Mutations in a minibinder against a Mycena albidolilacea protein

The target was the fungal N-terminal domain-containing protein of Mycena albidolilacea, possibly a single domain of it.

Target sequence: MCDDVTVPIVLGALSLLPNNRYILLALAPTLVVVNVANAQRPTQKLDRVKHAIDGCKELLEGAKLTCARNHAELTDRTRRLSEVAVSASRIQVRLLEKHPDFTTWKGCIKYVRDMHDMWKKIHQCAKDVKEIGTSTFVTIENENQRKSGENIRDCDEICHALGSQASARRRRRLEQALGTGNTTVSYEALAYV

Starting binder: MVKEIIEFMKLLVDIADWFGDDEDDEYARRMHNYFKRRLDNASEDDLKEILIEFLRYLEKRLA

Folding the sequences together gives this model.
Amino acid sequence: MCDDVTVPIVLGALSLLPNNRYILLALAPTLVVVNVANAQRPTQKLDRVKHAIDGCKELLEGAKLTCARNHAELTDRTRRLSEVAVSASRIQVRLLEKHPDFTTWKGCIKYVRDMHDMWKKIHQCAKDVKEIGTSTFVTIENENQRKSGENIRDCDEICHALGSQASARRRRRLEQALGTGNTTVSYEALAYV
Amino acid sequence: MVKEIIEFMKLLVDIADWFGDDEDDEYARRMHNYFKRRLDNASEDDLKEILIEFLRYLEKRLA
């Protein structure tokens, strides 16, 4: 919201300046507005990363219960996720301890450079969590495929057993029809398999 | 003074990275490097043009 209006206003104002000497007068308000508008983005990204870590942790705990044959692999991913969580926590501490010195040019520059360095580290944490989560989803889906294959085999066995029973009943009914009367074979039992 | 202006313009280029949440925004990376190089080679006469180009880039990116 603030970003959408700020850029056109500054661009319009800058276009009115007669030469490069007055760029300093336009640059200072631009830096202040851009810094204020963006000041919370690293903190917001870190909060999103922390929520993603919690979601991934829940995913891994659930996967350990349903994918027992992958327990060692999932335990390793849990260890890796804990390392990312430690890194995110260290960044959080640095953000909370940050004391900006806005009274000098050098203080402003140092603050922004430090925040940019932290943003890069937060970005790496986000990538690491996404990789762990994606790998875990693949593990879960592979297990789901295996379980569905078992269910298909179980259903095939039941259908084969029911077909064998129907064939035996059909043979008995044919033997009865040839000797006495006609008895209709029930197909309803086959339809419910 | 000019050096300080260039350093602040480089800070604006760094802050622009924060608008992107995408992990693999190649266009943003190329534009970041472009503006850094322009500022490394800039004279005082170039600064207004570079700032206008950068602000137009930001406007397009935020749209």
């Amino acid at each position: 919201m603030c970003d959408d209006v700020t850029v056109p206003i500054v661009l319009g104002a800058l276009s009115l300046l007669p030469n490069n000497r007055y760029i300093l007068l336009a640059l200072a308000p631009t830096l202040v507005v851009v810094n204020v508008a963006n000041a919370q983005r690293p903190t917001q990204k870190l909060d999103r990363v922390k929520h993603a870590i919690d979601g991934c942790k829940e995913l891994l705990e659930g996967a350990k219960l349903t994918c027992a044959r992958n327990h060692a692999e999932l335990t390793d991913r849990t260890r890796r996720l804990s390392e990312v969580a430690v890194s995110a926590s260290r960044i959080q501490v640095r953000l909370l301890e940050k004391h900006p010195d806005f009274t000098t040019w050098k203080g402003c520059i140092k603050y922004v450079r430090d925040m940019h360095d932290m943003w890069k580290k937060i970005h790496q944490c986000a990538k690491d969590v996404k990789e762990i989560g994606t790998s875990t989803f693949v593990t879960i889906e592979n297990e789901n495929q295996r379980k569905s294959g078992e269910n298909i085999r179980d259903c095939d066995e039941i259908c084969h057993a029911l077909g064998s029973q129907a064939s035996a009943r059909r043979r008995r009914r044919l033997e009865q029809a040839l000797g006495t009367g006609n008895t209709t074979v029930s197909y309803e039992a086959l339809a419910y398999v | 003074m000019v050096k300080e202006i260039i350093e602040f313009m480089k800070l604006l280029v760094d802050i622009a990275d924060w608008f992107g949440d995408d992990e693999d925004d190649e266009y943003a990376r190329r534009m970041h490097n472009y503006f850094k190089r322009r500022l490394d080679n800039a004279s005082e006469d170039d600064l207004k043009e570079i700032l206008i180009e950068f602000l137009r880039y930001l406007e397009k990116r935020l749209a």

All structures and effects on binding described here were computed rather than measured.

The first trial combined L11F, I15L and E23Q, and the variant was predicted to bind more weakly than the starting design. Binder Leu11 and Ile15, in helix 1, had packed against target Val112, and the loop residue Glu23 against target His123 and Lys127. The variant could not be placed reliably, so the cause was unclear. The starting sequence remained the working design.

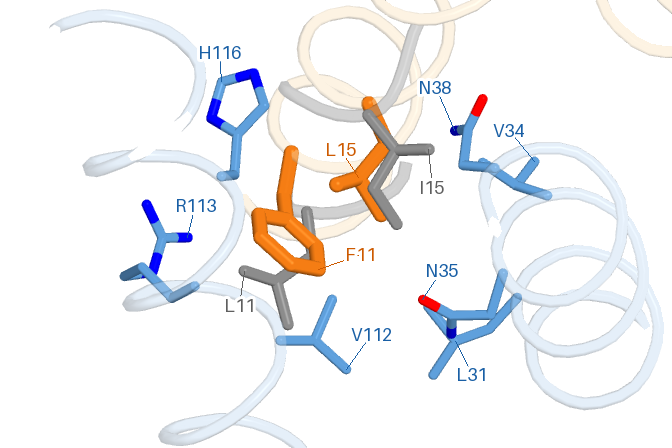
I15L and L11F near target Val112, Arg113 and His116, with old side chains gray, new ones orange and target residues blue. Here and below, any dashes link polar atoms that lie close in one sampled model; some don't hold up in repeat predictions, and the text doesn't count them.

E23D, E44Q and K48L together weakened predicted binding and were discarded. In binder helix 3, Glu44 had only grazed target Asn20, whereas Lys48 had hydrogen-bonded to the backbone of target Leu14 and Leu17. Leucine's side chain cannot form those bonds, a plausible cost, although no dependable complex emerged.

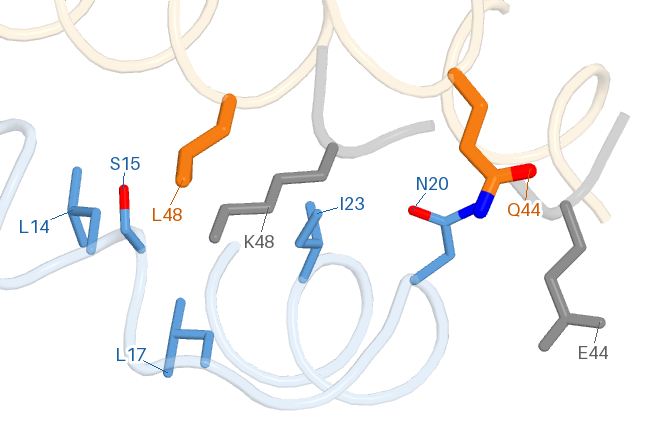
K48L and E44Q with target Leu14, Leu17, Asn20 and Ile23.

L11M alone left predicted binding about the same. The longer methionine kept the contact with target Val112 and also reached Arg113 and His116. Binder Asp14 gained a hydrogen bond to His116 as binder Trp18 lost one, so gains and losses may have balanced. The mutation was not retained.

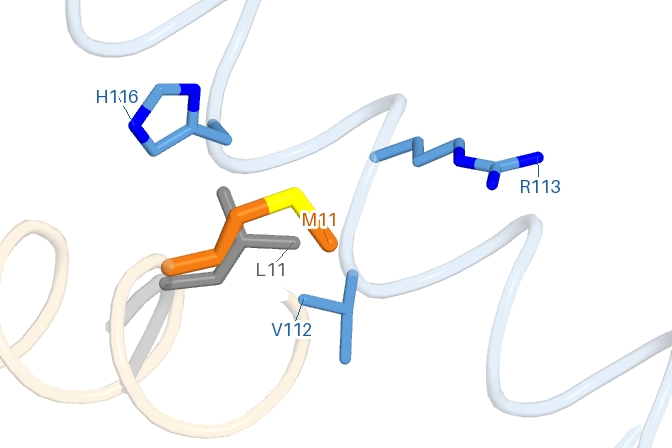
L11M beside target Val112, Arg113 and His116, with the old binder overlaid on the new pose.

A variant carrying W18S, F19Q and I52V was predicted to bind more weakly and was dropped. Binder Trp18 had covered target Asn38, Pro42, Met115, His116 and Trp119, with Phe19 against Asn38 and Arg41 and Ile52 against Leu11 and Leu14. All three replacements removed hydrophobic surface, a possible explanation, but the resulting pose was uncertain.

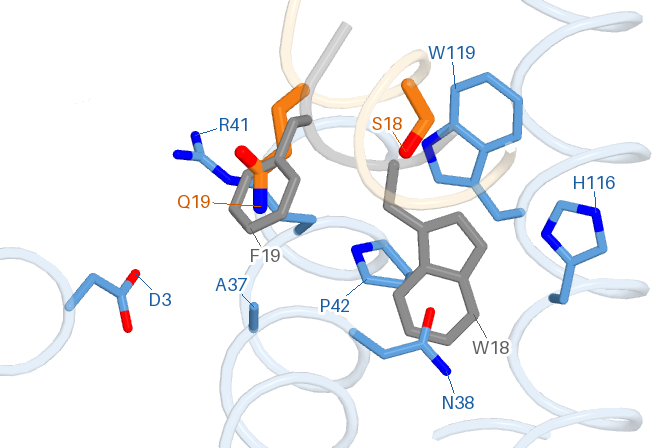
W18S and F19Q with target Asn38, Arg41, His116 and Trp119.

With I5M, I15H and K48I, predicted binding was weaker, and the working design stood. Binder Ile5 had rested on target Leu24. Histidine brought polarity to the contact with target Val112, and isoleucine removed the amine of binder Lys48. Without a credible pose, these effects could not be separated.

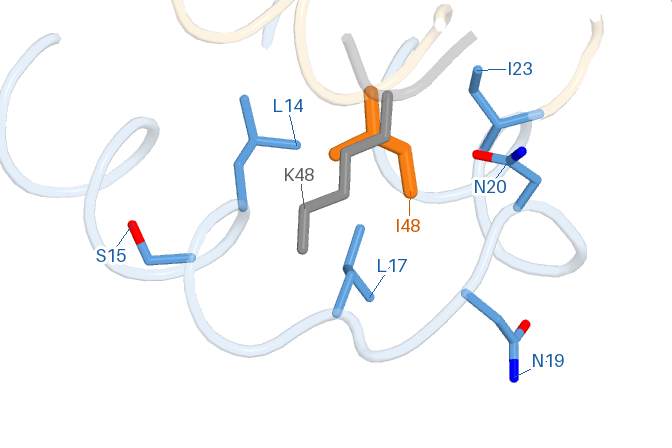
K48I near target Leu14, Leu17 and Ile23.

The single mutation D14Q was predicted to weaken binding and was rejected. Binder Asp14 had lain against target His116. No trustworthy structure was obtained, but the longer, neutral amide may have been a poorer partner for histidine than a carboxylate.

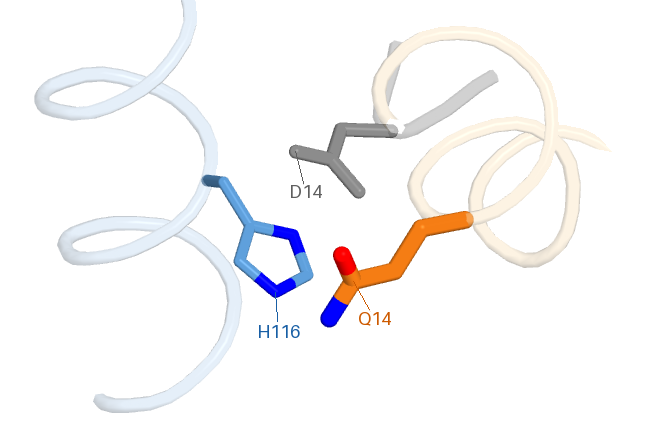
D14Q beside target His116.

D14Y also gave weaker predicted binding and was set aside. Its binding mode was likewise unresolved. Glutamine and tyrosine are both larger than aspartate and uncharged, suggesting that this binder position needed small size, negative charge or both.

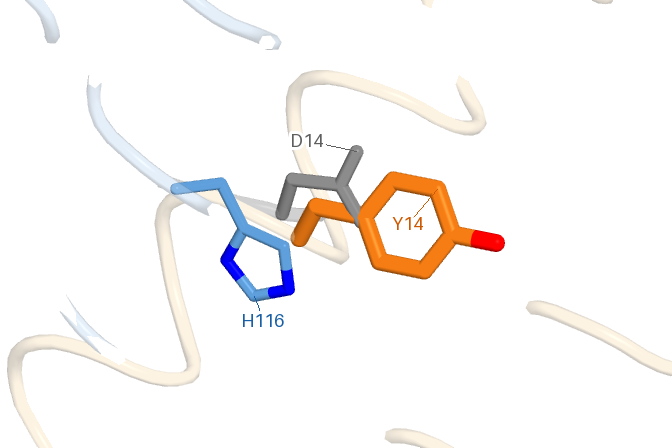
D14Y beside target His116.

E23W made no appreciable difference to predicted binding and was not adopted. The tryptophan packed on target Ala126 instead of His123 and Lys127. This binder loop position apparently tolerated a bulky ring without profiting from it.

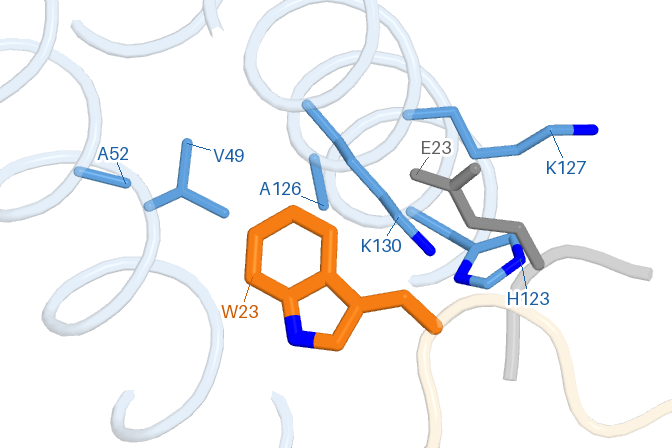
E23W with target His123, Ala126 and Lys127.

The W18Y variant was predicted to bind far more tightly and became the working design. The pose shifted, and binder Tyr18 lay along target His116, Trp119, Lys120 and His123, leaving Asn38, Pro42 and Met115. Binder Phe8 and Leu12 gained contact with target Val112, and binder Leu11 with His116. The benefit may have come from this reseating of helix 1 more than from tyrosine itself.

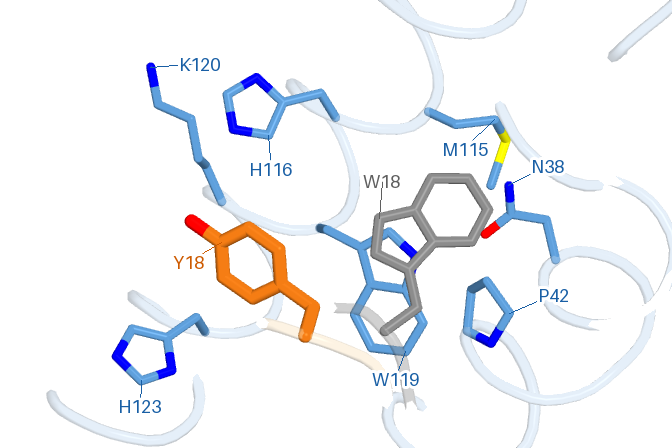
W18Y with target Asn38, His116, Trp119, Lys120 and His123.

Combining Y18W, L51P and L55K led to much weaker predicted binding, and none was kept. Binder Leu51 had packed on target Ala26, Leu27 and Thr30, and Leu55 on Val10, Leu11, Leu14, Thr30 and Val33. Proline could have disrupted helix 3, while lysine brought charge to a largely nonpolar patch. The pose was unreliable, and the contribution of Y18W unknown.

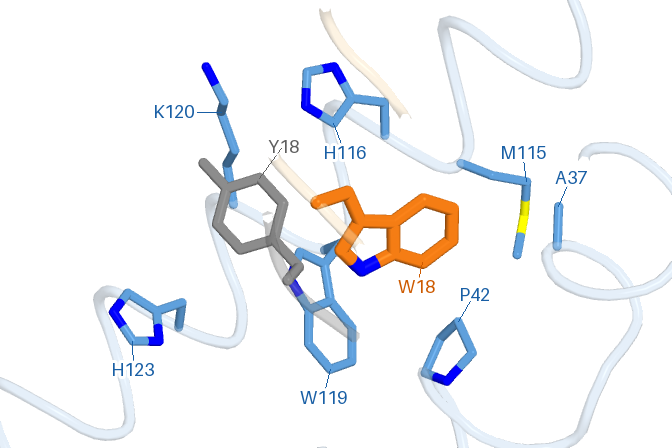
Y18W with target His116, Trp119, Lys120 and His123.

On its own, D21Y was predicted to bind far more weakly, so it was not taken forward. Binder Asp21 had no persistent partner in the working design, whereas tyrosine met target Lys45. Meanwhile, binder Leu12 lost target Val34 and Val112, and binder Ile15 lost Met115. In this background, the new loop contact may have come at the expense of helix 1 packing.

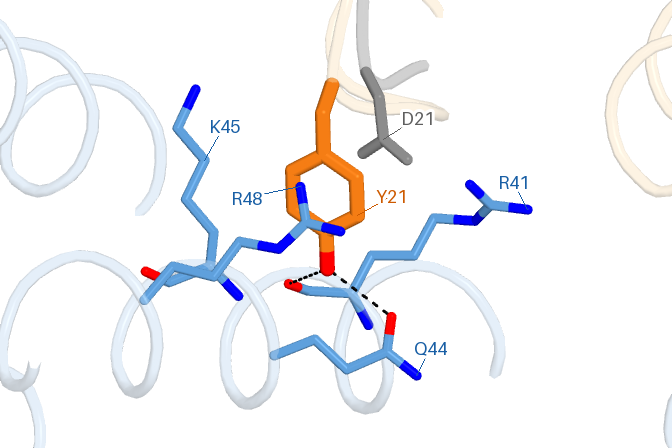
D21Y near target Arg41, Lys45 and Arg48.

Much weaker binding was predicted for L11F, Y18I and L55H together, and the set was discarded. Binder Phe11 reached target Ile109 but left His116, while Ile18 touched Asn38 and Trp119, abandoning His116, Lys120 and His123. Binder His55 hydrogen-bonded to target Thr30 but lost Leu11 and Val33. The new bond probably could not offset the lost packing.

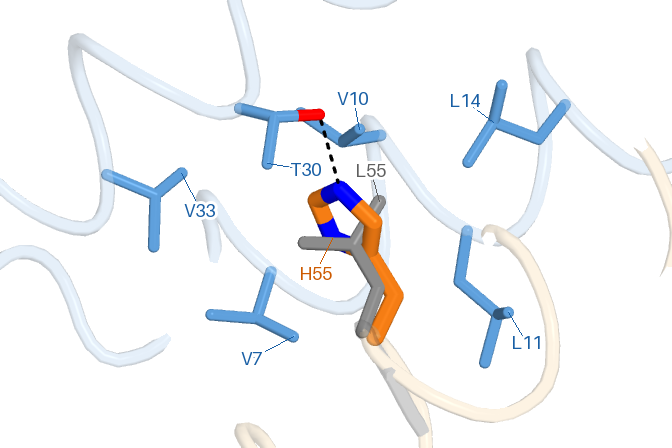
L55H with target Val10, Leu11, Leu14, Thr30 and Val33.

F8M, L11M and F19M jointly tightened predicted binding, giving a new working design. Binder Met8 kept the phenylalanine's partners, target Leu27, Trp105, Cys108, Ile109 and Val112, and added Leu31. Met11 preserved the leucine's contacts, and Met19 packed on target Arg41 in place of Asn38. Binder Met1, Glu4 and Ile5 also engaged target Trp105. Flexible side chains may have let the helix settle more closely, though no single mutation could be credited.

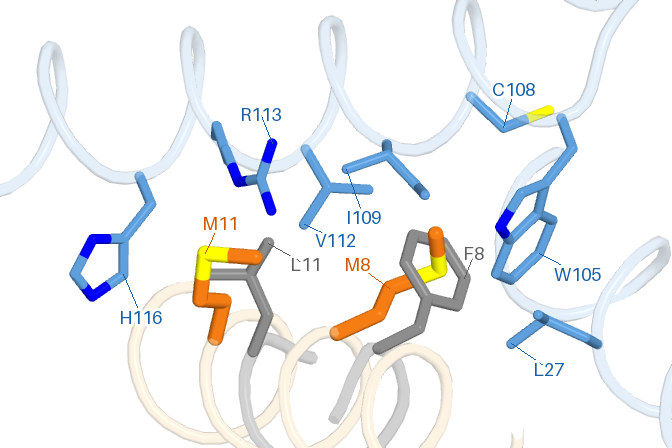
F8M and L11M with target Leu27, Trp105, Ile109, Val112 and His116.

The trial of D17Y, Y18W and D21Y yielded tighter predicted binding, and all three were carried forward. Binder position 17 made no lasting target contact before or after. Trp18 added target His116 to the tyrosine's partners, Trp119, Lys120 and His123. Position 21 exchanged a salt bridge with target Arg48 for packing on His123, and binder Glu7 gained one with Arg113. The contrast with the earlier W18Y and D21Y trials suggested that these positions depended on their surroundings.

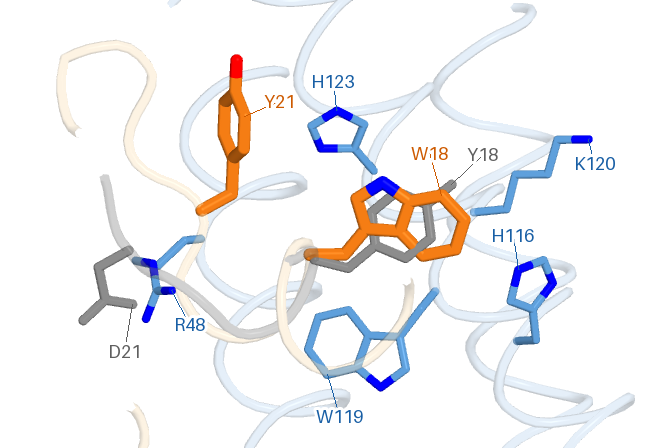
Y18W and D21Y with target Arg48, His116, Trp119 and His123.

Predicted binding became far weaker with I5Q, M9L and L47N, which were rejected. Binder Gln5 held target Leu24 but lost Ile23 and Trp105, and Asn47, in helix 3, lost Ile23. Binder Leu9 packed more fully on target Leu27, yet the pose shifted and binder Met1, Glu4 and Met8 left Trp105. Polar amides probably suited this hydrophobic region poorly.

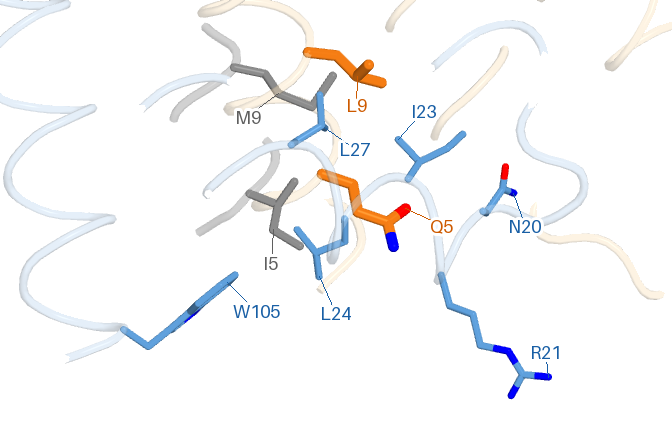
I5Q and M9L near target Ile23, Leu24, Leu27 and Trp105.

The D14L, L51F and E59D variant was predicted to bind much more weakly and was not kept. Binder Asp14 had hydrogen-bonded to target His116, Leu51 had packed on Ala26 and Leu27, and Glu59 on Val7 and Pro8. Losing the hydrogen bond or crowding position 51 could have been responsible, but no convincing complex was available to decide.

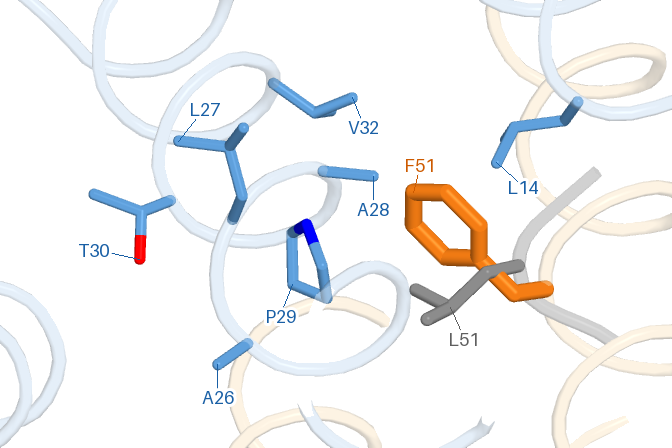
L51F with target Ala26, Leu27 and Thr30.

The best design overall differed from the start by F8M, L11M, D17Y, F19M and D21Y, with position 18 restored to tryptophan. It had a confidently modelled interface and was predicted to bind far more tightly than the starting binder.

Final binder: MVKEIIEMMKMLVDIAYWMGYDEDDEYARRMHNYFKRRLDNASEDDLKEILIEFLRYLEKRLA

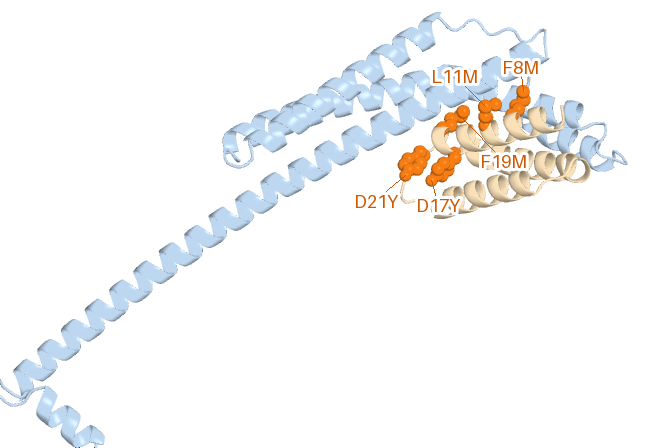
The final complex, with the target pale blue, the binder pale orange and side chains differing from the start as orange spheres.

The predictions favored hydrophobic side chains along binder helix 1: Ile5, Met8, Met11, Leu12 and Ile15 covered the target surface from Leu24 and Leu31 to Trp105, Val112 and Met115. They also favored an aromatic residue at binder position 18 against target Trp119 and His123, and aspartate at 14 beside His116. In helix 3, the preferred designs kept Lys48 for bonding to the target backbone and aliphatic residues at 47, 51, 52 and 55 against target Leu11, Leu14, Ile23 and Leu27. The changes to avoid were larger, uncharged residues at binder position 14 and, on the less direct evidence of combined mutations, polar residues at hydrophobic contacts, proline in helix 3 and loss of Lys48. Tyrosine at binder position 21 was favored only alongside other mutations.